Nanobody design against a bacterial Sel1 repeat family protein

The target, a Sel1 repeat family protein or one domain of it: MDAYKRGDYQAAVREWRPLAAQGNARAQLNLGSMYIQGLGVAQSDAEAVKWYRKSAEQGNAKAQYNLGRVYADDHGVAQSDTEAVKWYRMAAE

The starting nanobody, numbered sequentially rather than by an antibody scheme: QVQLVESGGGLVQAGGSLRLSCAASGFTFPIPAMYWYRQAPGKEREWVAAIIVKRGHTEYADSVKGRFTISRDNAKNTVYLQMNSLKPEDTAVYYCYVVSDGLYWGQGTQVTVSA

The predicted pose of the binder on its target:
């Protein structure tokens, strides 16, 4: 997304949000990453996990990796190494 | 450049033991998880074991529980698979799989268990 590359994170979120709502897995991944970092939106681990999960359930490997990370590090979900292993495995398979 | 190098495979009689190593080099990002997979002739690649680096949490496929142990050298980016009480059905190419800033596979090492 050109807005993200320019550092206009609010514009990037405005572009990705409708795509993410329509089921675009890459937009869902990107939106989740914006919530993790608080770029263009107020920081929220819970919102990040919600969007990462939607993208990961569609098979997006980067989202599956990121979901594994949030479970390993207790970001917006209860810490679970078992869940982290599961999602990291899905990113492999 | 990122490299994963498996070693320690070979031919062993049933009931024997082998220790596999996977040396990871060239990574500039943390490695939160390391895995072993295997692929027997004519079968799909299957998960064997996993370790979460931060807490040392390990998990195993049911078929290897109690016989295989995954471990990691904290001073090196090296993961090990200690394989005891080997069976002919453990015959496979064993692959290292590493999670970092991406998903990485090694080239594999052959393990052959004869009756």
């Amino acid at each position: 997304m050109d807005a993200y590359k320019r550092g206009d994170y609010q514009a990037a979120v405005r572009e990705w949000r409708p795509l993410a709502a329509q089921g675009n897995a890459r937009a869902q991944l990107n939106l989740g990453s914006m919530y993790i970092q608080g770029l263009g939106v107020a920081q929220s681990d819970a919102e990040a996990v919600k969007w990462y999960r939607k993208s990961a359930e569609q098979g997006n490997a980067k989202a599956q990796y990121n979901l594994g990370r949030v479970y390993a590090d207790d970001h917006g979900v209860a810490q679970s190494d078992t869940e982290a292993v599961k999602w990291y495995r899905m990113a492999a398979e | 450049q990122v490299q994963l190098v498996e070693s320690g495979g070979g031919l062993v009689q049933a009931g024997g033991s082998l220790r596999l190593s996977c040396a990871a080099s060239g990574f500039t990002f943390p490695i939160p998880a390391m895995y072993w997979y295997r692929q027997a002739p004519g079968k799909e690649r299957e998960w064997v074991a996993a370790i979460i680096v931060k807490r040392g949490h390990t998990e195993y496929a049911d078929s290897v529980k109690g016989r295989f142990t995954i471990s990691r050298d904290n001073a090196k980016n090296t993961v090990y698979l200690q394989m005891n009480s080997l069976k002919p059905e453990d015959t496979a190419v064993y692959y290292c799989y590493v999670v970092s800033d991406g998903l990485y596979w090694g080239q594999g090492t052959q393990v052959t268990v004869s009756a």

All structures and outcomes here were computed predictions, and none was confirmed by experiment.

1. Arg55Ile, in CDR2 of the nanobody, was predicted to impair binding severely. The arginine had formed a salt bridge with target Asp81, donated a hydrogen bond to the backbone of target Ala72 and rested against target Gln79. Isoleucine has neither the charge nor the donors for these polar interactions, which probably explained the loss. The mutant could not be placed reliably on the target, and the starting sequence remained the best design so far.

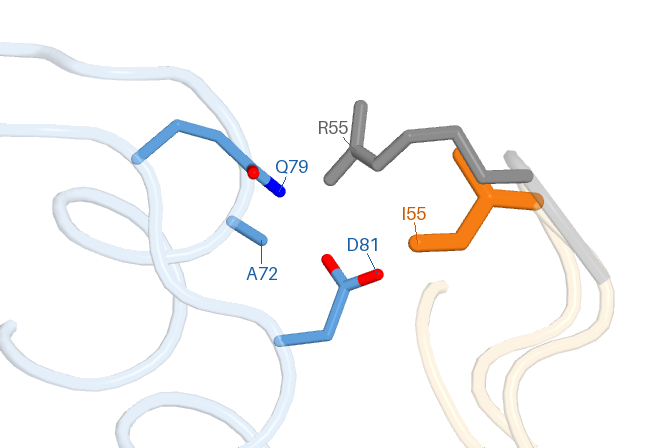
Arg55Ile near target Ala72, Gln79 and Asp81, with the old side chain in gray, the new one in orange and target residues in blue. Each close-up shows one of several predicted models, with close polar atoms joined by dashes; the text goes by what most predictions agree on, which may be fewer bonds.

2. With Pro32Leu, in CDR1, predicted binding was greatly improved. Proline had lain against target Tyr88, whereas leucine met target Arg69, and nanobody Tyr35 gained a contact with target Val85. Arginine has a hydrocarbon stem beneath its charged tip, so it can be a good partner for a nonpolar side chain. Removing the proline ring may also have let the loop settle more favorably. This mutant became the best design so far.

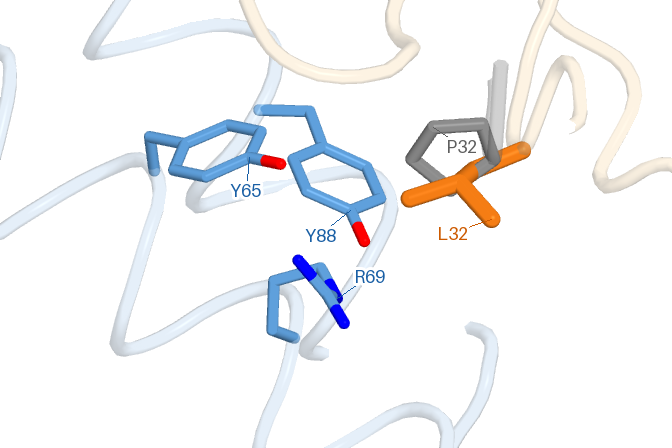
Pro32Leu with target Tyr65, Arg69 and Tyr88.

3. Ala33Leu in CDR1, together with Ile52His in CDR2, ranked far lower than the best design so far. Ala33 had touched target Tyr88, and Ile52 had fitted against target Asp81, Val85 and Tyr88. Leucine might have crowded a space suited to a methyl group, or the more polar histidine might have matched this largely hydrophobic patch poorly. No trustworthy binding arrangement emerged, and the loss could not be assigned to either swap. Both were discarded.

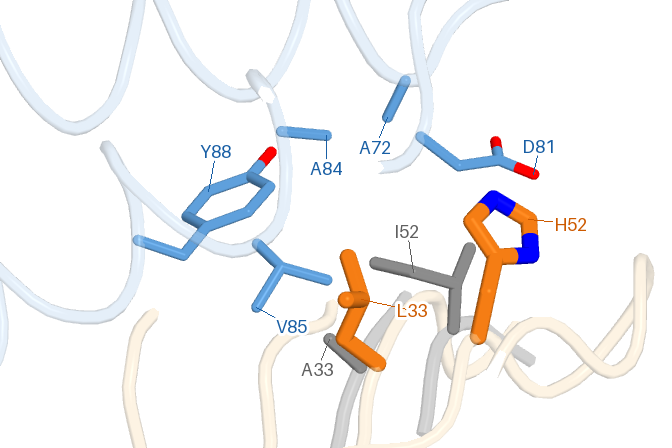
Ile52His and Ala33Leu with target Ala72, Asp81, Ala84, Val85 and Tyr88.

4. Tyr35Ser, in CDR1, left predicted binding essentially unchanged. Tyrosine had hydrogen-bonded to the backbone of target Val85, with its ring against that residue, Tyr88 and Arg89. Serine made no consistent contact, and nanobody Tyr37 also lost its hold on target Glu93. The contacts did not explain why so much could go at no apparent cost, but the result suggested that this tyrosine contributed little overall. The swap was not kept.

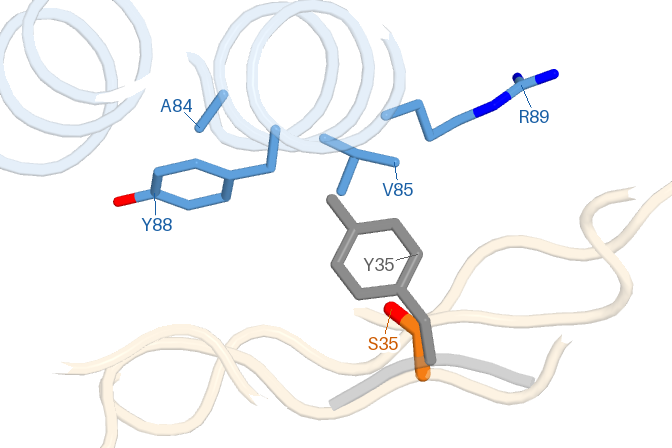
Tyr35Ser with target Ala84, Val85, Tyr88 and Arg89.

5. Ser100Asp, in CDR3, was predicted to weaken binding sharply. Both residues made the same hydrogen bond to target Tyr65 through their backbone. Elsewhere, nanobody Leu32 picked up target Tyr65, while nanobody Tyr35 slipped off target Val85. These small shifts did not account for so large a loss. One possibility was that a second negative charge beside nanobody Asp101 disturbed the loop. Ser100 stayed.

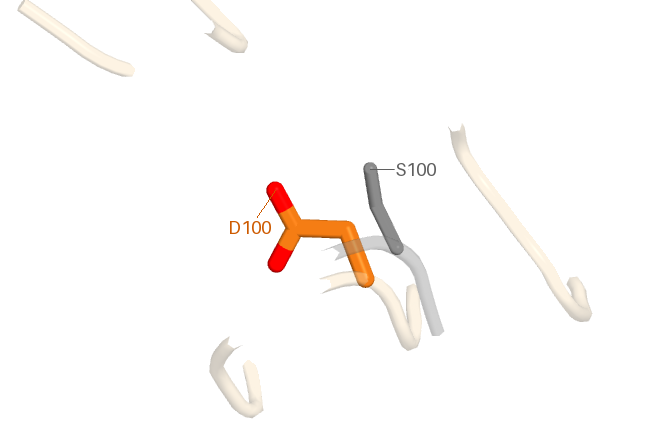
Ser100Asp, with no target residue close enough to be drawn.

6. Tyr97Leu, at the base of CDR3, was predicted to improve binding. Tyrosine had leaned on target Ala92 and hydrogen-bonded to the backbone of target Tyr88 and Ala92, whereas leucine only grazed Ala92. Nanobody Leu103 now reached that alanine, and nanobody Tyr37 no longer did. The smaller side chain may have let CDR3 sit better against the end of the target helix, outweighing the lost hydrogen bonds. The mutant became the best design so far, carrying Leu32 and Leu97.

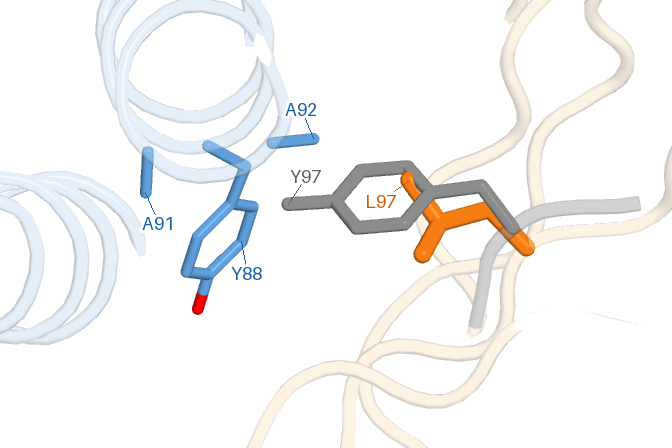
Tyr97Leu with target Tyr88, Ala91 and Ala92.

7. When Arg55Leu and His57Asn were combined in CDR2, predicted binding was greatly reduced. Both original residues had contacted target Asp81, and the arginine had also bonded to the backbone of target Ala72. The mutant had no dependable position on the target, so its new contacts could not be read. Losing the arginine's charge and donors was a plausible cause, given the earlier isoleucine result, but the share of Asn57 was unknown. Neither swap was carried forward.

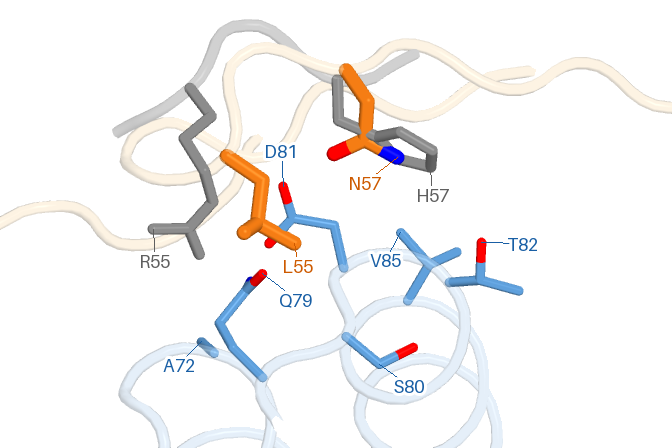
Arg55Leu and His57Asn, laid onto the earlier design's pose, with target Ala72, Gln79, Asp81, Thr82 and Val85.

8. The mutant pairing Phe29Ser in CDR1 with Leu97Tyr in CDR3 ranked lower. Phenylalanine had rested on target Arg69, and serine found no lasting contact. Tyr97 recovered its hydrogen bonds to the backbone of target Tyr88 and Ala92, while nanobody Leu103 again lost Ala92. Since tyrosine at position 97 had already ranked below leucine, that reversal could have explained the drop, leaving the effect of Ser29 unresolved. Phe29 and Leu97 were retained.

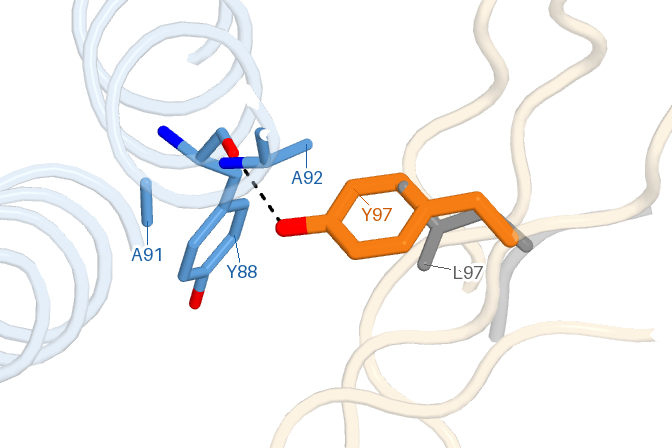
Leu97Tyr with target Tyr88, Ala91 and Ala92.

9. Asp101Gly, in CDR3, was predicted to weaken binding. Aspartate had only brushed target Tyr65. Glycine made a backbone hydrogen bond to that tyrosine, but nanobody Ser100 lost its own, so the bond merely moved along the loop. Nanobody Leu97 also settled against target Ala92. Glycine allows many backbone conformations, and a looser or rearranged loop may have been the cost, though the contacts alone did not show this. Asp101 stayed.

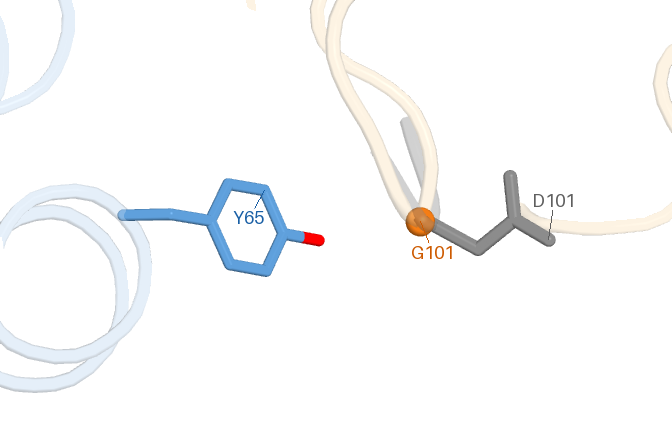
Asp101Gly with target Tyr65.

10. With Phe29Thr alone, predicted binding was reduced. The CDR1 phenylalanine had lain against target Arg69, and the shorter threonine made no steady connection with the target. An aromatic ring can cover an arginine's stem or attract its charged end in a cation–π interaction, and threonine offers little of either. Because this was a single swap, it supported a real contribution from Phe29, which was kept.

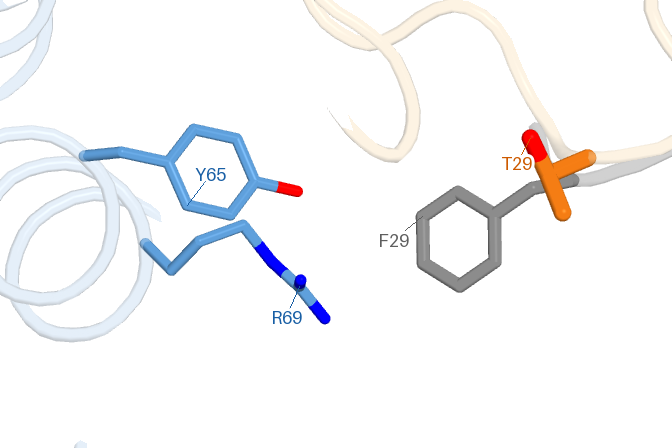
Phe29Thr with target Tyr65 and Arg69.

11. Leu103Asp, in CDR3, ranked far lower. Leucine had covered target Ala91 and Ala92, while aspartate touched only Ala92. Nanobody Leu32 gained contacts with target Tyr65 and Tyr88, and nanobody Arg55 fitted less closely against target Asp81. Alanine methyl groups offer a carboxylate nothing in exchange for the water it must shed, so placing a charge on this nonpolar patch was the likely problem. The swap was dropped.

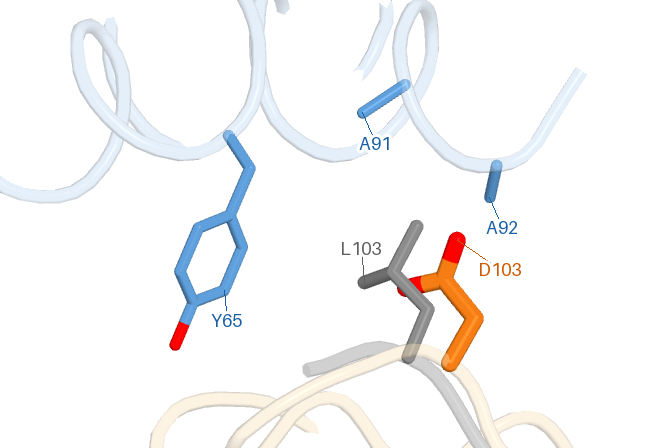
Leu103Asp with target Tyr65, Ala91 and Ala92.

12. Arg55His in CDR2 plus Leu103Gly in CDR3 was predicted to impair binding heavily. Histidine hydrogen-bonded to target Gln79 and Asp81, but lacked the arginine's salt bridge and its bond to the backbone of target Ala72. Glycine left target Ala91 and Ala92 without their leucine partner. New contacts from nanobody Leu32 to target Tyr88 and from nanobody Leu97 to target Ala92 evidently did not compensate. Either swap or both could have caused the loss, and neither was kept.

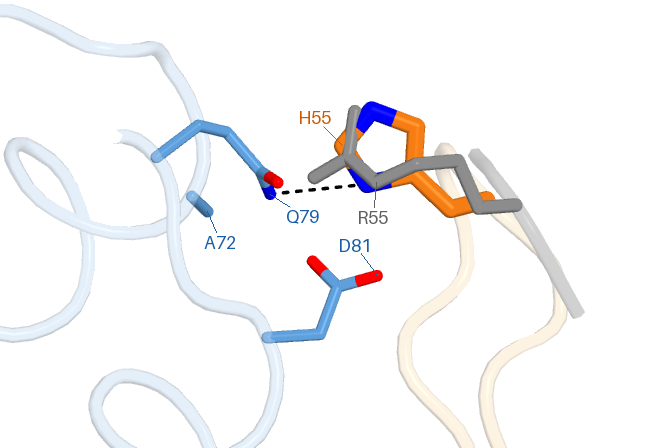
Arg55His with target Ala72, Gln79 and Asp81.

13. After Leu103Ile, predicted binding was about the same. Isoleucine stayed against target Ala92 but gave up the leucine's contact with target Ala91. Aspartate had made that same contact change and fared much worse, so the lost Ala91 contact was unlikely to be what mattered. The comparison pointed instead to the hydrophobic character that leucine and isoleucine share. With no gain, Leu103 remained.

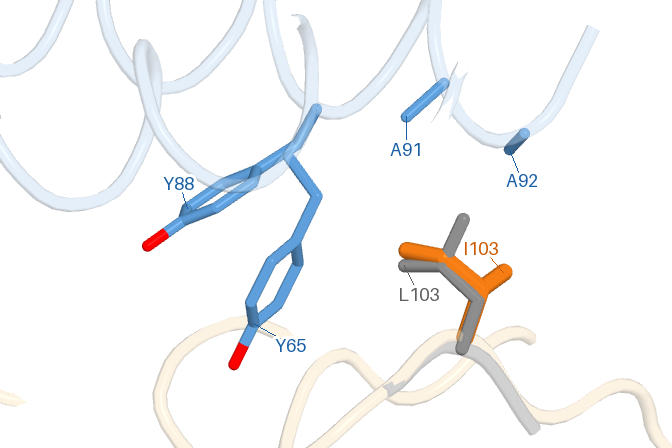
Leu103Ile with target Tyr65, Tyr88, Ala91 and Ala92.

14. Arg55Lys was predicted to weaken binding. Lysine kept the positive charge in CDR2, yet only skimmed target Gln79 and Asp81, without the salt bridge or the hydrogen bond to the backbone of target Ala72. Arginine's longer side chain ends in a flat guanidinium group that can donate hydrogen bonds in several directions at once. Lysine's loss was milder than isoleucine's, suggesting that charge helped but that reach and geometry also mattered. Arg55 was retained.

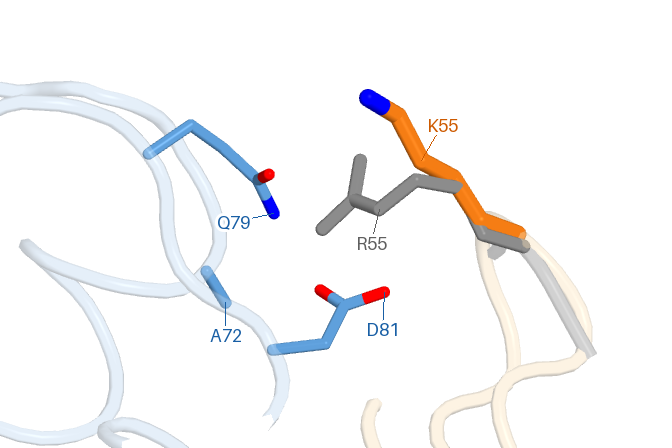
Arg55Lys with target Ala72, Gln79 and Asp81.

15. Tyr35Met in CDR1 and Glu59Phe in CDR2 were together predicted to strengthen binding. Methionine kept the tyrosine's contacts with target Val85, Tyr88 and Arg89, without the backbone hydrogen bond. Phenylalanine gave up the glutamate's hydrogen bond to target Thr82 but spread across target Asp81, Thr82 and Val85. Nanobody His57 switched from touching Asp81 to hydrogen-bonding with it, and nanobody Ile52 lost target Tyr88. Better nonpolar coverage of Val85 and removal of a negative charge near Asp81 were plausible reasons, but neither swap was tested alone. Both entered the best design so far.

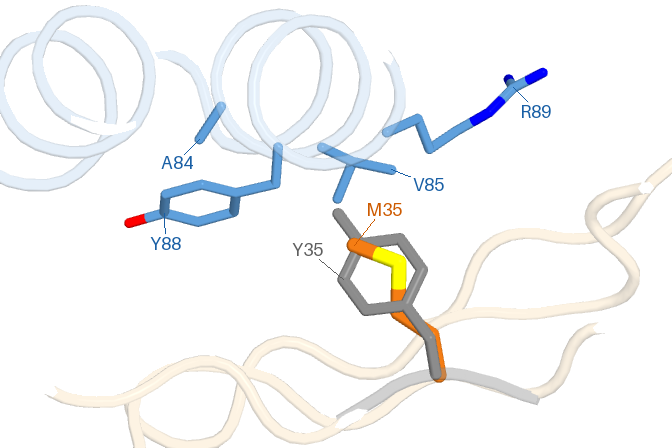
Tyr35Met with target Ala84, Val85, Tyr88 and Arg89.

16. Leu103Ser ranked lower than this new best design. Serine still touched target Ala92 but not Ala91. Nanobody Leu97 moved against Ala92, and nanobody Met35 lost target Val85. A small polar side chain probably buried less nonpolar surface than leucine or isoleucine, while avoiding the charge penalty suspected for aspartate. That reading fitted a loss less severe than the aspartate's. Leu103 stayed.

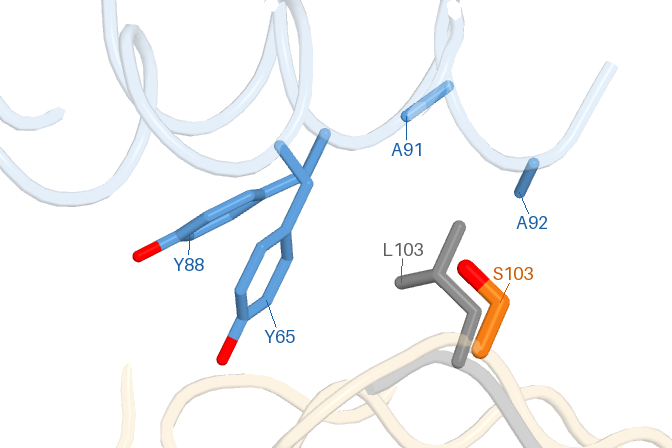
Leu103Ser with target Tyr65, Tyr88, Ala91 and Ala92.

17. Met35Ile made no appreciable difference to predicted binding. Methionine had reached target Val85, Tyr88 and Arg89, whereas the shorter, branched isoleucine made only glancing contact with the last two. Nanobody Tyr37 gained a contact with target Ala92. As with the earlier serine, reduced contact at this CDR1 position carried no clear cost, suggesting a tolerant site. The swap was not adopted.

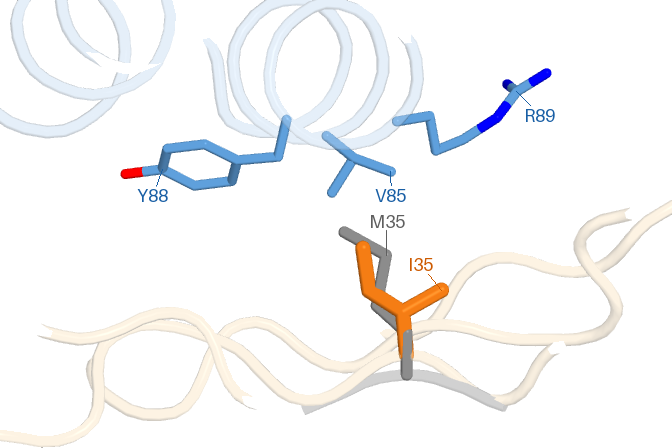
Met35Ile with target Val85, Tyr88 and Arg89.

The best design overall was mutant 15, which carried Pro32Leu, Tyr35Met, Glu59Phe and Tyr97Leu. It ranked far higher than the starting nanobody, and its interface was predicted with confidence.

Its sequence: QVQLVESGGGLVQAGGSLRLSCAASGFTFPILAMMWYRQAPGKEREWVAAIIVKRGHTFYADSVKGRFTISRDNAKNTVYLQMNSLKPEDTAVYYCLVVSDGLYWGQGTQVTVSA

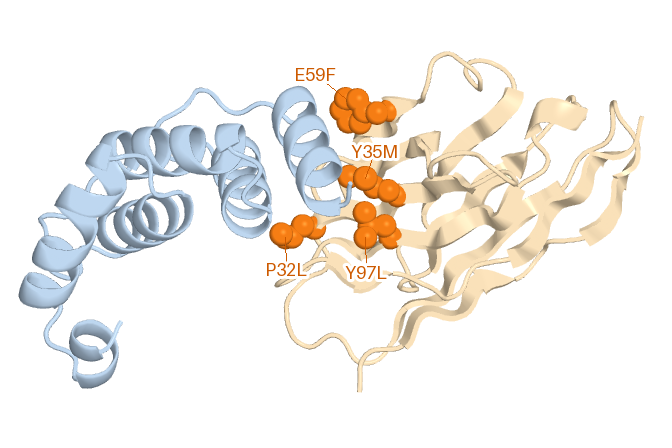
The whole final complex, with the target in pale blue, the nanobody in pale orange and side chains that differ from the start as orange spheres.

For this target, the predictions favored a polar anchor combined with nonpolar coverage of the helical surface. The anchor was nanobody Arg55, bridging target Asp81 and the backbone of target Ala72, and even lysine fell short there. At target Arg69, they favored an aromatic residue at nanobody position 29 and leucine over proline at 32. At target Ala91 and Ala92, they favored leucine or isoleucine at nanobody position 103, with leucine rather than tyrosine at 97.

Around target Val85 and Tyr88, the favored design used nanobody Ala33, Met35, Ile52 and Phe59. Position 35 tolerated quite different side chains, and the support for Phe59 came only from a paired swap. Near target Tyr65, the predictions favored keeping nanobody Ser100 and Asp101, possibly to preserve the loop's shape.

The changes to avoid, according to the predictions, were replacing nanobody Arg55, shrinking Phe29, putting a polar or acidic side chain at 103, introducing aspartate at 100 or glycine at 101, and combining Leu33 with His52. Hydrogen bonds were not valuable simply for being present, since some were lost in mutants that ranked higher.